A tyrosine on one helix of the target stood where both antibody chains met it, with VH lying against it and VL hydrogen bonding to it. The target was the ribosomal silencing factor RsfS from Pseudomonadota, and the binder was an antibody Fv. All structures and binding effects here were computed, not measured at the bench.

Target sequence: MNTDQITAAVVEAIEDIKGQDIVVLDVSAQSSLFERMVIASADSTRQTKAIAHNVQEKLKEAGIPDQGIEGLASGEWVLLDLGSVIVHVMQPAVRQYYNLEALWSAAADQRSRRQSEA

Starting design: VH: QVQLVQSGAEVKKPGASVKVSCKAFGYTFKFYIIHWVRQAPGQGLEWVGWIWPYVGITNYAQKFQGRVTMTRDTSISTAYMELSRLRSDDTAVYYCAREEIPSRYLDIWGQGTMVTVSS VL: DIQMTQSPSSVSASVGDRVTIACRASESVSKYLNWYQQRPGKAPQLLIYAADNLQSGVPSRFSGSGSGTDFTLTINSLQPEDFATYYCQQTFTSLWTFGGGTKLEIK

The predicted pose of the binder on its target:
Amino acid sequence: MNTDQITAAVVEAIEDIKGQDIVVLDVSAQSSLFERMVIASADSTRQTKAIAHNVQEKLKEAGIPDQGIEGLASGEWVLLDLGSVIVHVMQPAVRQYYNLEALWSAAADQRSRRQSEA
Amino acid sequence: QVQLVQSGAEVKKPGASVKVSCKAFGYTFKFYIIHWVRQAPGQGLEWVGWIWPYVGITNYAQKFQGRVTMTRDTSISTAYMELSRLRSDDTAVYYCAREEIPSRYLDIWGQGTMVTVSS
Amino acid sequence: DIQMTQSPSSVSASVGDRVTIACRASESVSKYLNWYQQRPGKAPQLLIYAADNLQSGVPSRFSGSGSGTDFTLTINSLQPEDFATYYCQQTFTSLWTFGGGTKLEIK
Repeated sequence: MNTDQITAAVVEAIEDIKGQDIVVLDVSAQSSLFERMVIASADSTRQTKAIAHNVQEKLKEAGIPDQGIEGLASGEWVLLDLGSVIVHVMQPAVRQYYNLEALWSAAADQRSRRQSEA
Repeated sequence: QVQLVQSGAEVKKPGASVKVSCKAFGYTFKFYIIHWVRQAPGQGLEWVGWIWPYVGITNYAQKFQGRVTMTRDTSISTAYMELSRLRSDDTAVYYCAREEIPSRYLDIWGQGTMVTVSS
Repeated sequence: DIQMTQSPSSVSASVGDRVTIACRASESVSKYLNWYQQRPGKAPQLLIYAADNLQSGVPSRFSGSGSGTDFTLTINSLQPEDFATYYCQQTFTSLWTFGGGTKLEIK
């Protein structure tokens, strides 16, 4: 499976457990470690864990075992490493607090500006 | 044993840049946020910002925006803070410290790096 | 930015004394208030997180209380190793701020 196929399977697995506000970020220009970041929300720590486990199971069945999972103890922010795709399942308050999407967008915009000015 | 070990003291002239390193031991570096906090001689603690080494995303205090750059090399479990256009009031001990996401506290601190800016 | 004001700025006390250090936020930080201890020439160490939770390994003579804008750190029966500077810190907002510190000196 290529990165686009993995991403599609991840999004589907998140939707199966009613994950919300799914965002896919292309990070391949800024990272040598992975190509996509998928961010989703869940209303409870139980639901964040259930989504993360479903993604893990579905991708394992498709031949893509995870390389690590973190945050299961609290369930406020669960991170799943699928190699080229990194999955974040976060409670909405935690997602807003750390604000990964806006910080990522600002960094990309600033880098773009510097390249066009050079 | 979990620890953060920082690079040695630096002496710089005004207008120069300094890059401080922070090497992590005994834990999975990429799953923790690294914060930088400074302390001028005889003064309190001042938050500079953070980097999440796993994704390379940064967040800086407004005061340092435009002068600070935080980077990392996950292959050697090392975070870096570079401060440019140094001035005498940048003289401080610079600490790195880790946060287990999303704890919102700093549980392990490096030993600190003294940066002296003088003409 | 949320300003953190500590009082007193310094306090003299004897071994065995009970000491209370105050921290006030310029606006509510809910329970998101941490306390750190810094011994002379050393890095800070976490004592208390989320207003009243003792970090692992911290002696039970330390306790924290408060929520919203007013917080206290209490040290019961001071020991020689407790003479240090204490900092509060809010993490309610993503722009973290520290108090000015309270220096605890031996009388």

That tyrosine was Tyr97. Numbering ran sequentially along each chain, without an antibody scheme. Binder residues are marked VH or VL, and unmarked ones belong to the target. The starting design served as the first lead.

## Variant 1: VH 104

VH Arg104, which lay against Tyr97, was changed to Met. After the swap, predicted affinity was lower. Methionine still touched Tyr97, so the contacts did not explain the loss, though arginine's charge may have mattered.

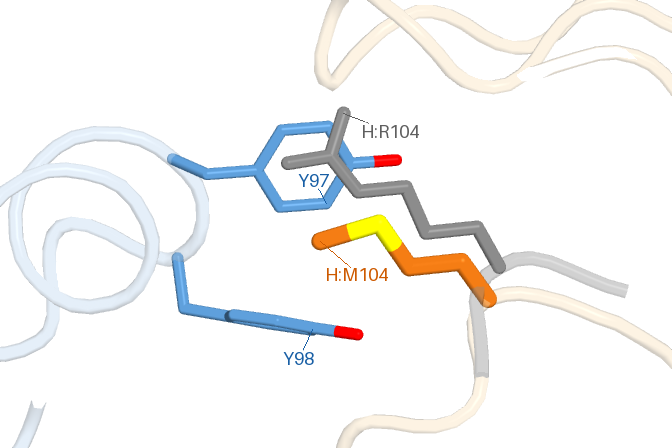
VH Arg104 to Met beside Tyr97 and Tyr98, with the old side chain gray, the new one orange and target residues blue. The close-ups each come from a single predicted structure, whose polar contacts are dashed; the text goes by what most predictions agree on, which may be fewer bonds.

## Variant 2: VL 91

VL Thr91, whose backbone hydrogen bonded to Tyr97, became His. According to the model, this likely diminished binding greatly. No reliable placement of the binder emerged, leaving the cause uncertain.

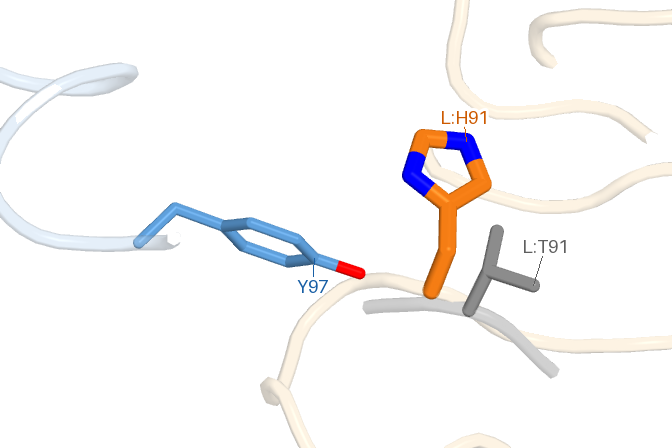
VL Thr91 to His beside Tyr97.

## Variant 3: VH 99

VH Glu99 to Leu replaced a side chain that rested on Tyr98 and hydrogen bonded to it. The prediction was a large regression from the current lead. The complex could not be modelled with confidence, perhaps because leucine cannot supply that bond.

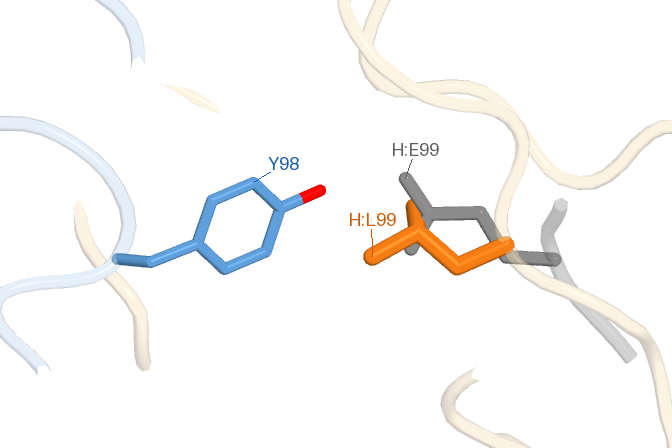
VH Glu99 to Leu beside Tyr98.

## Variant 4: VL 96

VL Trp96, a hydrogen bond partner of Tyr97, became Tyr. With this swap, the design ended up a much weaker predicted binder. The new tyrosine also bonded to Tyr97, so the contacts offered no explanation. Tryptophan's larger ring may have supported the surrounding loops.

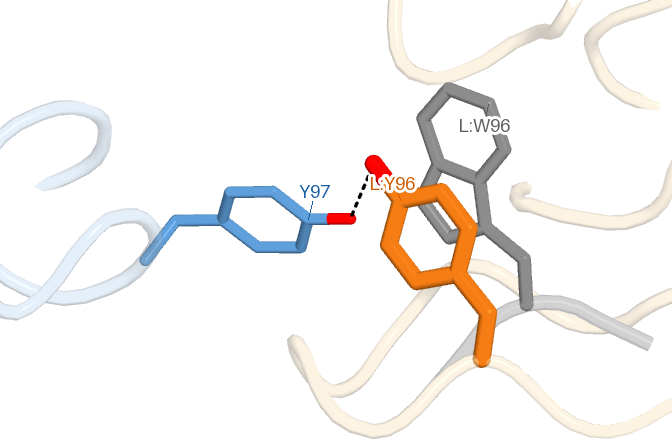
VL Trp96 to Tyr beside Tyr97.

## Variant 5: VH 30 and VL 91

VH Lys30 to Asn came with VL Thr91 to Tyr. The lysine had formed a salt bridge with Asp81, and the threonine a backbone hydrogen bond with Tyr97. After both swaps, computed affinity fell.

The backbone bond survived, but asparagine found no lasting partner, and VH Pro102 left Val94 and Tyr98. Losing the salt bridge plausibly hurt, although either swap could have been responsible.

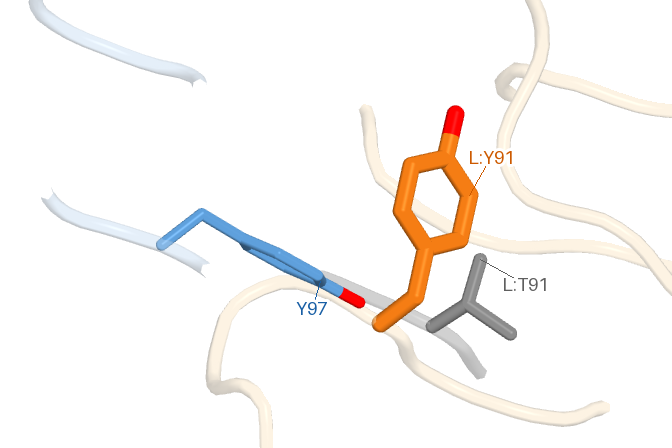
VL Thr91 to Tyr beside Tyr97.

## Variant 6: VH 52

VH Trp52, nestled among Trp77, Leu79, His88 and Leu100, became Asn. The model indicated that binding likely dropped sharply. It gave no dependable bound structure. Small, polar asparagine probably could not fill this largely hydrophobic patch.

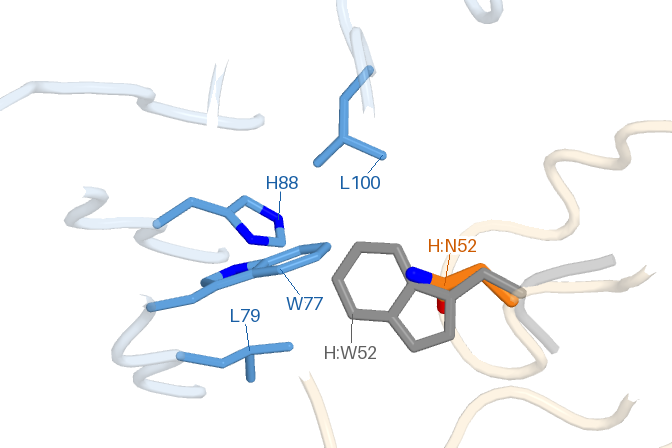
VH Trp52 to Asn among Trp77, Leu79, His88 and Leu100.

## Variant 7: VH 54 and VH 55

VH Tyr54 to Leu was paired with VH Val55 to Met. The tyrosine had touched Leu79, Asp81 and Ile86, hydrogen bonding to Asp81, while the valine had touched Phe34. The pair registered as a predicted improvement and became the current lead.

Leucine settled against Phe34 and Leu79, and methionine reached Phe34, Met37 and Ile86. A better fit to this nonpolar surface may have outweighed the lost hydrogen bond, but neither swap was tested alone.

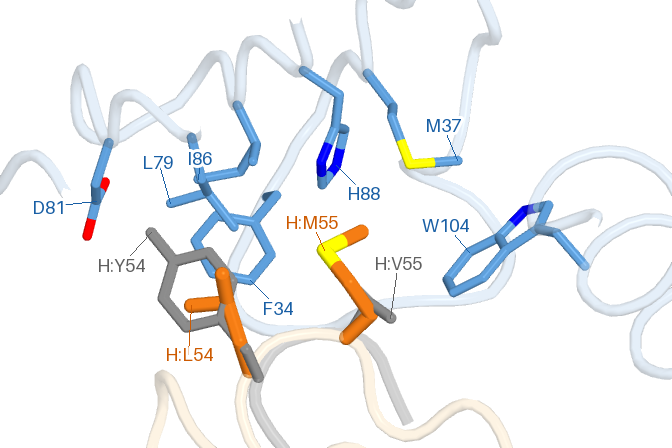
VH Tyr54 to Leu and VH Val55 to Met near Phe34, Met37, Leu79, Asp81 and Ile86.

## Variant 8: VH 59 and VH 102

VH Asn59, which grazed Leu103, became Val, and VH Pro102, which sat against Glu76, Trp77, Val94 and Tyr98, became Tyr. The modelled binder came out much weaker than the current lead.

Valine met Leu103, and tyrosine added a hydrogen bond to Glu76 but left Tyr98. Packing also lapsed between VH Ile57 and Leu100, and between VH Glu99 and Tyr98. Removing proline may have reshaped CDR-H3, though its share was not isolated.

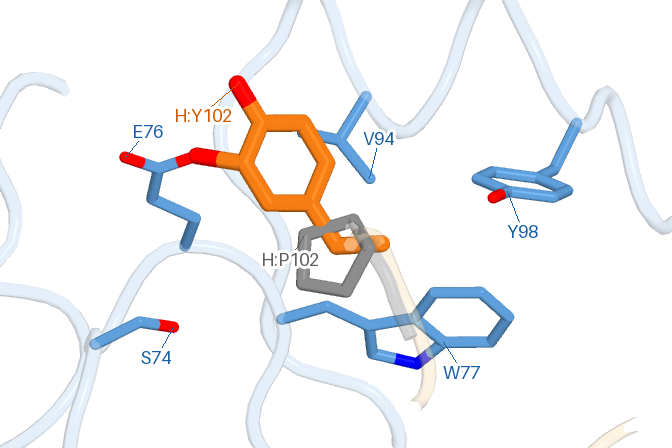
VH Pro102 to Tyr near Glu76, Trp77, Val94 and Tyr98.

## Variant 9: VH 31 and VL 93

VH Phe31 to Lys accompanied VL Thr93 to Tyr. The phenylalanine had covered Gly68, Glu70 and Leu79, and the threonine's backbone had bonded to Tyr97. Afterward, expected affinity was lower.

Lysine formed a salt bridge with Glu70 but gave up Gly68 and Leu79, and the bridge from VH Lys30 to Asp81 disappeared. The new tyrosine only brushed Tyr97. Together these losses apparently outweighed the new charge pair.

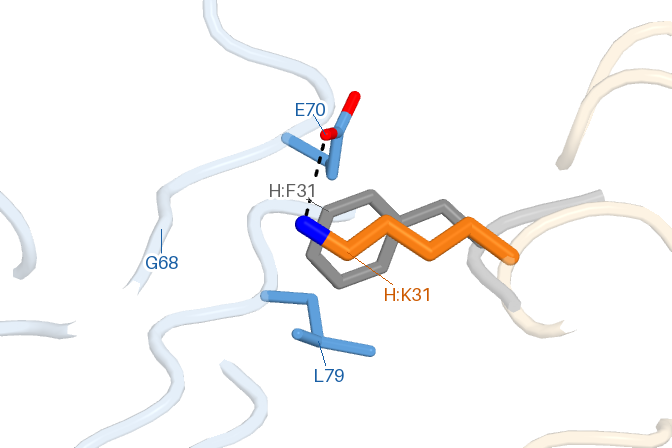
VH Phe31 to Lys near Gly68, Glu70 and Leu79.

## Variant 10: VH 104

VH Arg104, still resting on Tyr97, became Trp. By the model's account, binding likely suffered badly. No trustworthy arrangement resulted, possibly because the rigid, bulky ring did not fit where flexible arginine had.

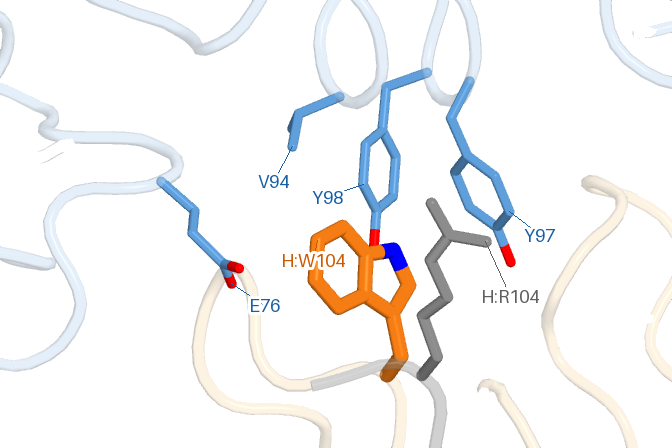
VH Arg104 to Trp near Glu76, Val94, Tyr97 and Tyr98.

## Variant 11: VH 52

VH Trp52 to Tyr altered the ring touching Trp77, Leu79, His88 and Leu100. The result was a computed improvement on the current lead, and the swap was kept.

Tyrosine stayed against Trp77 and Leu100 and hydrogen bonded to His88, while VH Met55 moved from Phe34 to Leu100. Unlike asparagine, it probably offered a polar group without sacrificing aromatic packing.

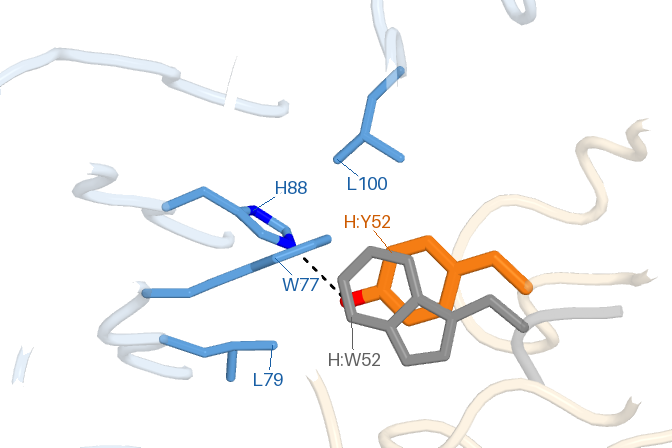
VH Trp52 to Tyr among Trp77, Leu79, His88 and Leu100.

## Variant 12: VH 57 and VH 104

VH Ile57, which contacted Leu100, Leu103 and Trp104, became Glu, and VH Arg104, beside Tyr97, became Ser. The design ended up a weaker binder in the prediction.

Glutamate retained only Leu103, and serine hydrogen bonded to Tyr98 and Arg113. The binder shifted, making some new contacts but losing others, including that of VH Trp50 with Leu103. Charge probably suited the hydrophobic helix poorly, though removing arginine may also have contributed.

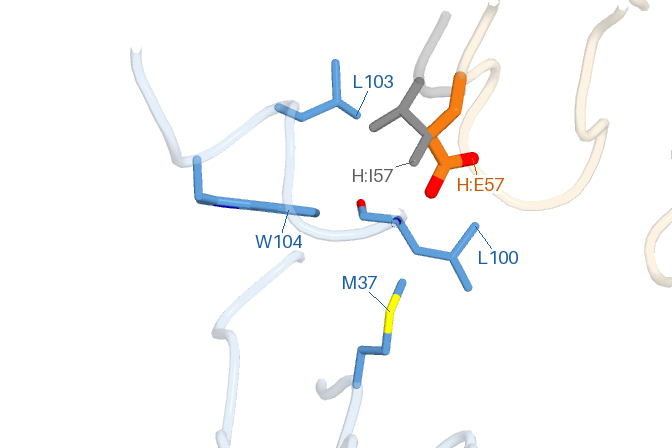
VH Ile57 to Glu near Met37, Leu100, Leu103 and Trp104.

## Variant 13: VH 31

VH Phe31, now against Glu70, Leu79 and Asp81, became Trp. Predicted affinity was about the same, and the current lead stayed. Tryptophan touched the same residues, suggesting that extra ring area added little.

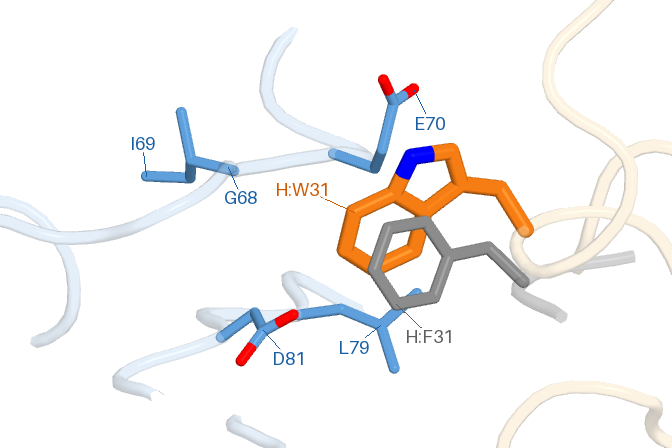
VH Phe31 to Trp near Glu70, Leu79 and Asp81.

## Variant 14: VH 31

VH Phe31 to Tyr changed the same ring over Glu70, Leu79 and Asp81. The model suggested that this likely enhanced binding, and the variant became the current lead.

Tyrosine kept those contacts, reached Gly68 and hydrogen bonded to Asp81, while VH Tyr32 came against Glu70. Since tryptophan had brought no gain, the hydroxyl probably mattered more than size.

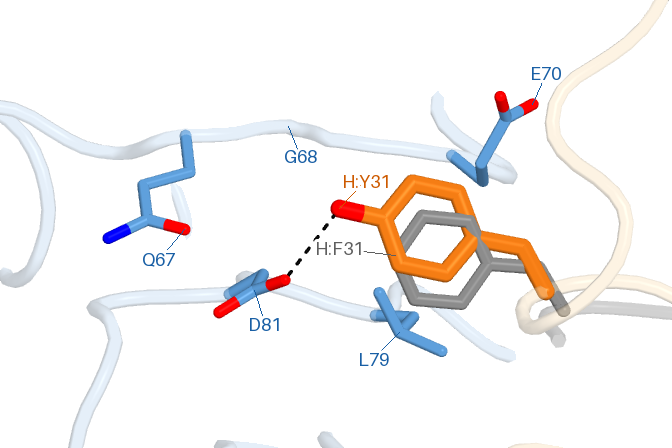
VH Phe31 to Tyr near Gly68, Glu70, Leu79 and Asp81.

## Variant 15: VH 102 and VL 93

VH Pro102 to Leu came with VL Thr93 to Val. The proline had touched Glu76, Trp77, Val94 and Tyr98, and the threonine's backbone had bonded to Tyr97. This was a predicted regression from the current lead.

Valine preserved the backbone bond. Leucine traded Val94 and Tyr98 for Gly71, and VH Ile101 slid from Trp77 to Glu70. A displaced CDR-H3 seemed plausible, although the swaps were not separated.

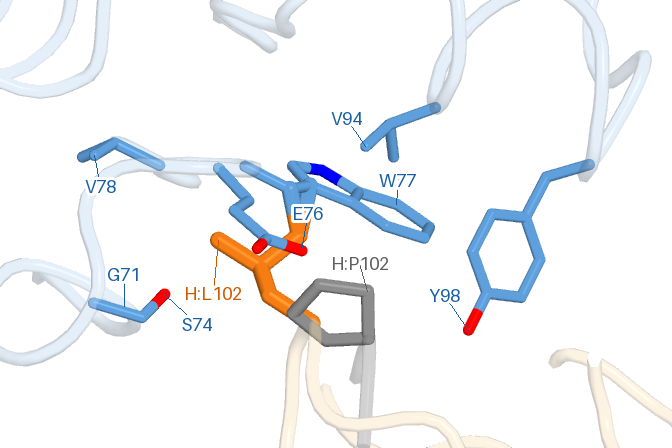
VH Pro102 to Leu near Gly71, Glu76, Trp77, Val94 and Tyr98.

## Variant 16: VH 31

VH Tyr31, which covered Gly68, Glu70 and Leu79 and bonded to Asp81, became Met. The swap left a weaker predicted binder. Methionine held only Glu70 and Leu79, while VH Tyr32 lost Glu70 and VH Met55 lost Leu100. The ring and its hydroxyl had probably helped seat CDR-H1.

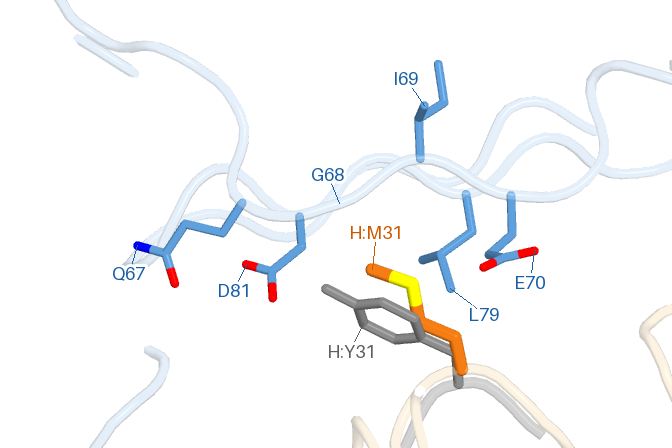
VH Tyr31 to Met near Gly68, Glu70, Leu79 and Asp81.

## Variant 17: VH 101 and VL 92

VH Ile101, which leaned on Trp77, became Pro, and VL Phe92, which skimmed Tyr97, became Tyr. After both swaps, computed affinity was roughly unchanged, and neither was kept. Proline touched Trp77 and Tyr98, the new tyrosine remained peripheral, and VH Tyr32 stopped packing against Glu70. Small gains and losses may have cancelled.

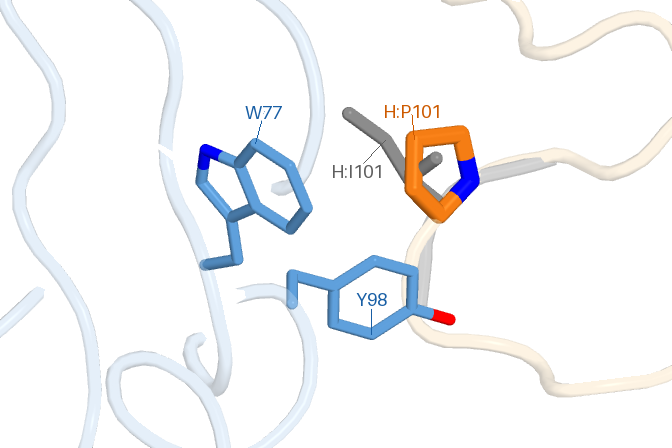
VH Ile101 to Pro beside Trp77 and Tyr98.

## The final design

Variant 14 was the best overall, carrying VH Phe31 to Tyr, VH Trp52 to Tyr, VH Tyr54 to Leu and VH Val55 to Met. It was predicted to bind far better than the start, with a confidently modelled interface.

Final design: VH: QVQLVQSGAEVKKPGASVKVSCKAFGYTFKYYIIHWVRQAPGQGLEWVGWIYPLMGITNYAQKFQGRVTMTRDTSISTAYMELSRLRSDDTAVYYCAREEIPSRYLDIWGQGTMVTVSS VL: DIQMTQSPSSVSASVGDRVTIACRASESVSKYLNWYQQRPGKAPQLLIYAADNLQSGVPSRFSGSGSGTDFTLTINSLQPEDFATYYCQQTFTSLWTFGGGTKLEIK

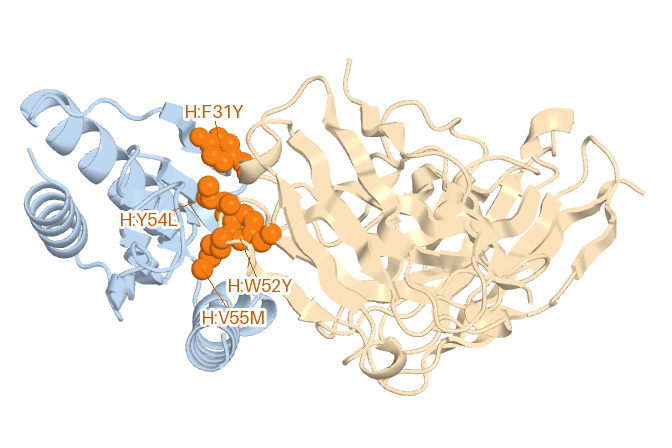
The whole final complex, with the target pale blue, the binder pale orange and side chains differing from the start as orange spheres.

## What the predictions favored

Over the target's strands, the predictions favored tyrosine at VH 31 and VH 52, combining ring packing with hydrogen bonds to Asp81 and His88, respectively. VH Lys30 supplied a positive charge opposite Asp81. The hydrophobic surface spanning Phe34, Met37, Leu79, Ile86, Leu100, Leu103 and Trp104 suited nonpolar side chains: VH Leu54, VH Met55 and VH Ile57.

Around Tyr97 and Tyr98, the model favored keeping VH Glu99 and VL Trp96 as hydrogen bond partners, along with long, charged VH Arg104 and small VL Thr91. Paired swaps also suggested retaining rigid VH Pro102.

The choices to avoid were asparagine at VH 52, methionine at VH 31, leucine at VH 99, hydrophobic replacements at VH 104, histidine at VL 91, tyrosine at VL 96 and, less certainly, charge at VH 31 or VH 57. A new hydrogen bond or salt bridge accompanied a predicted gain only where the surrounding packing largely survived.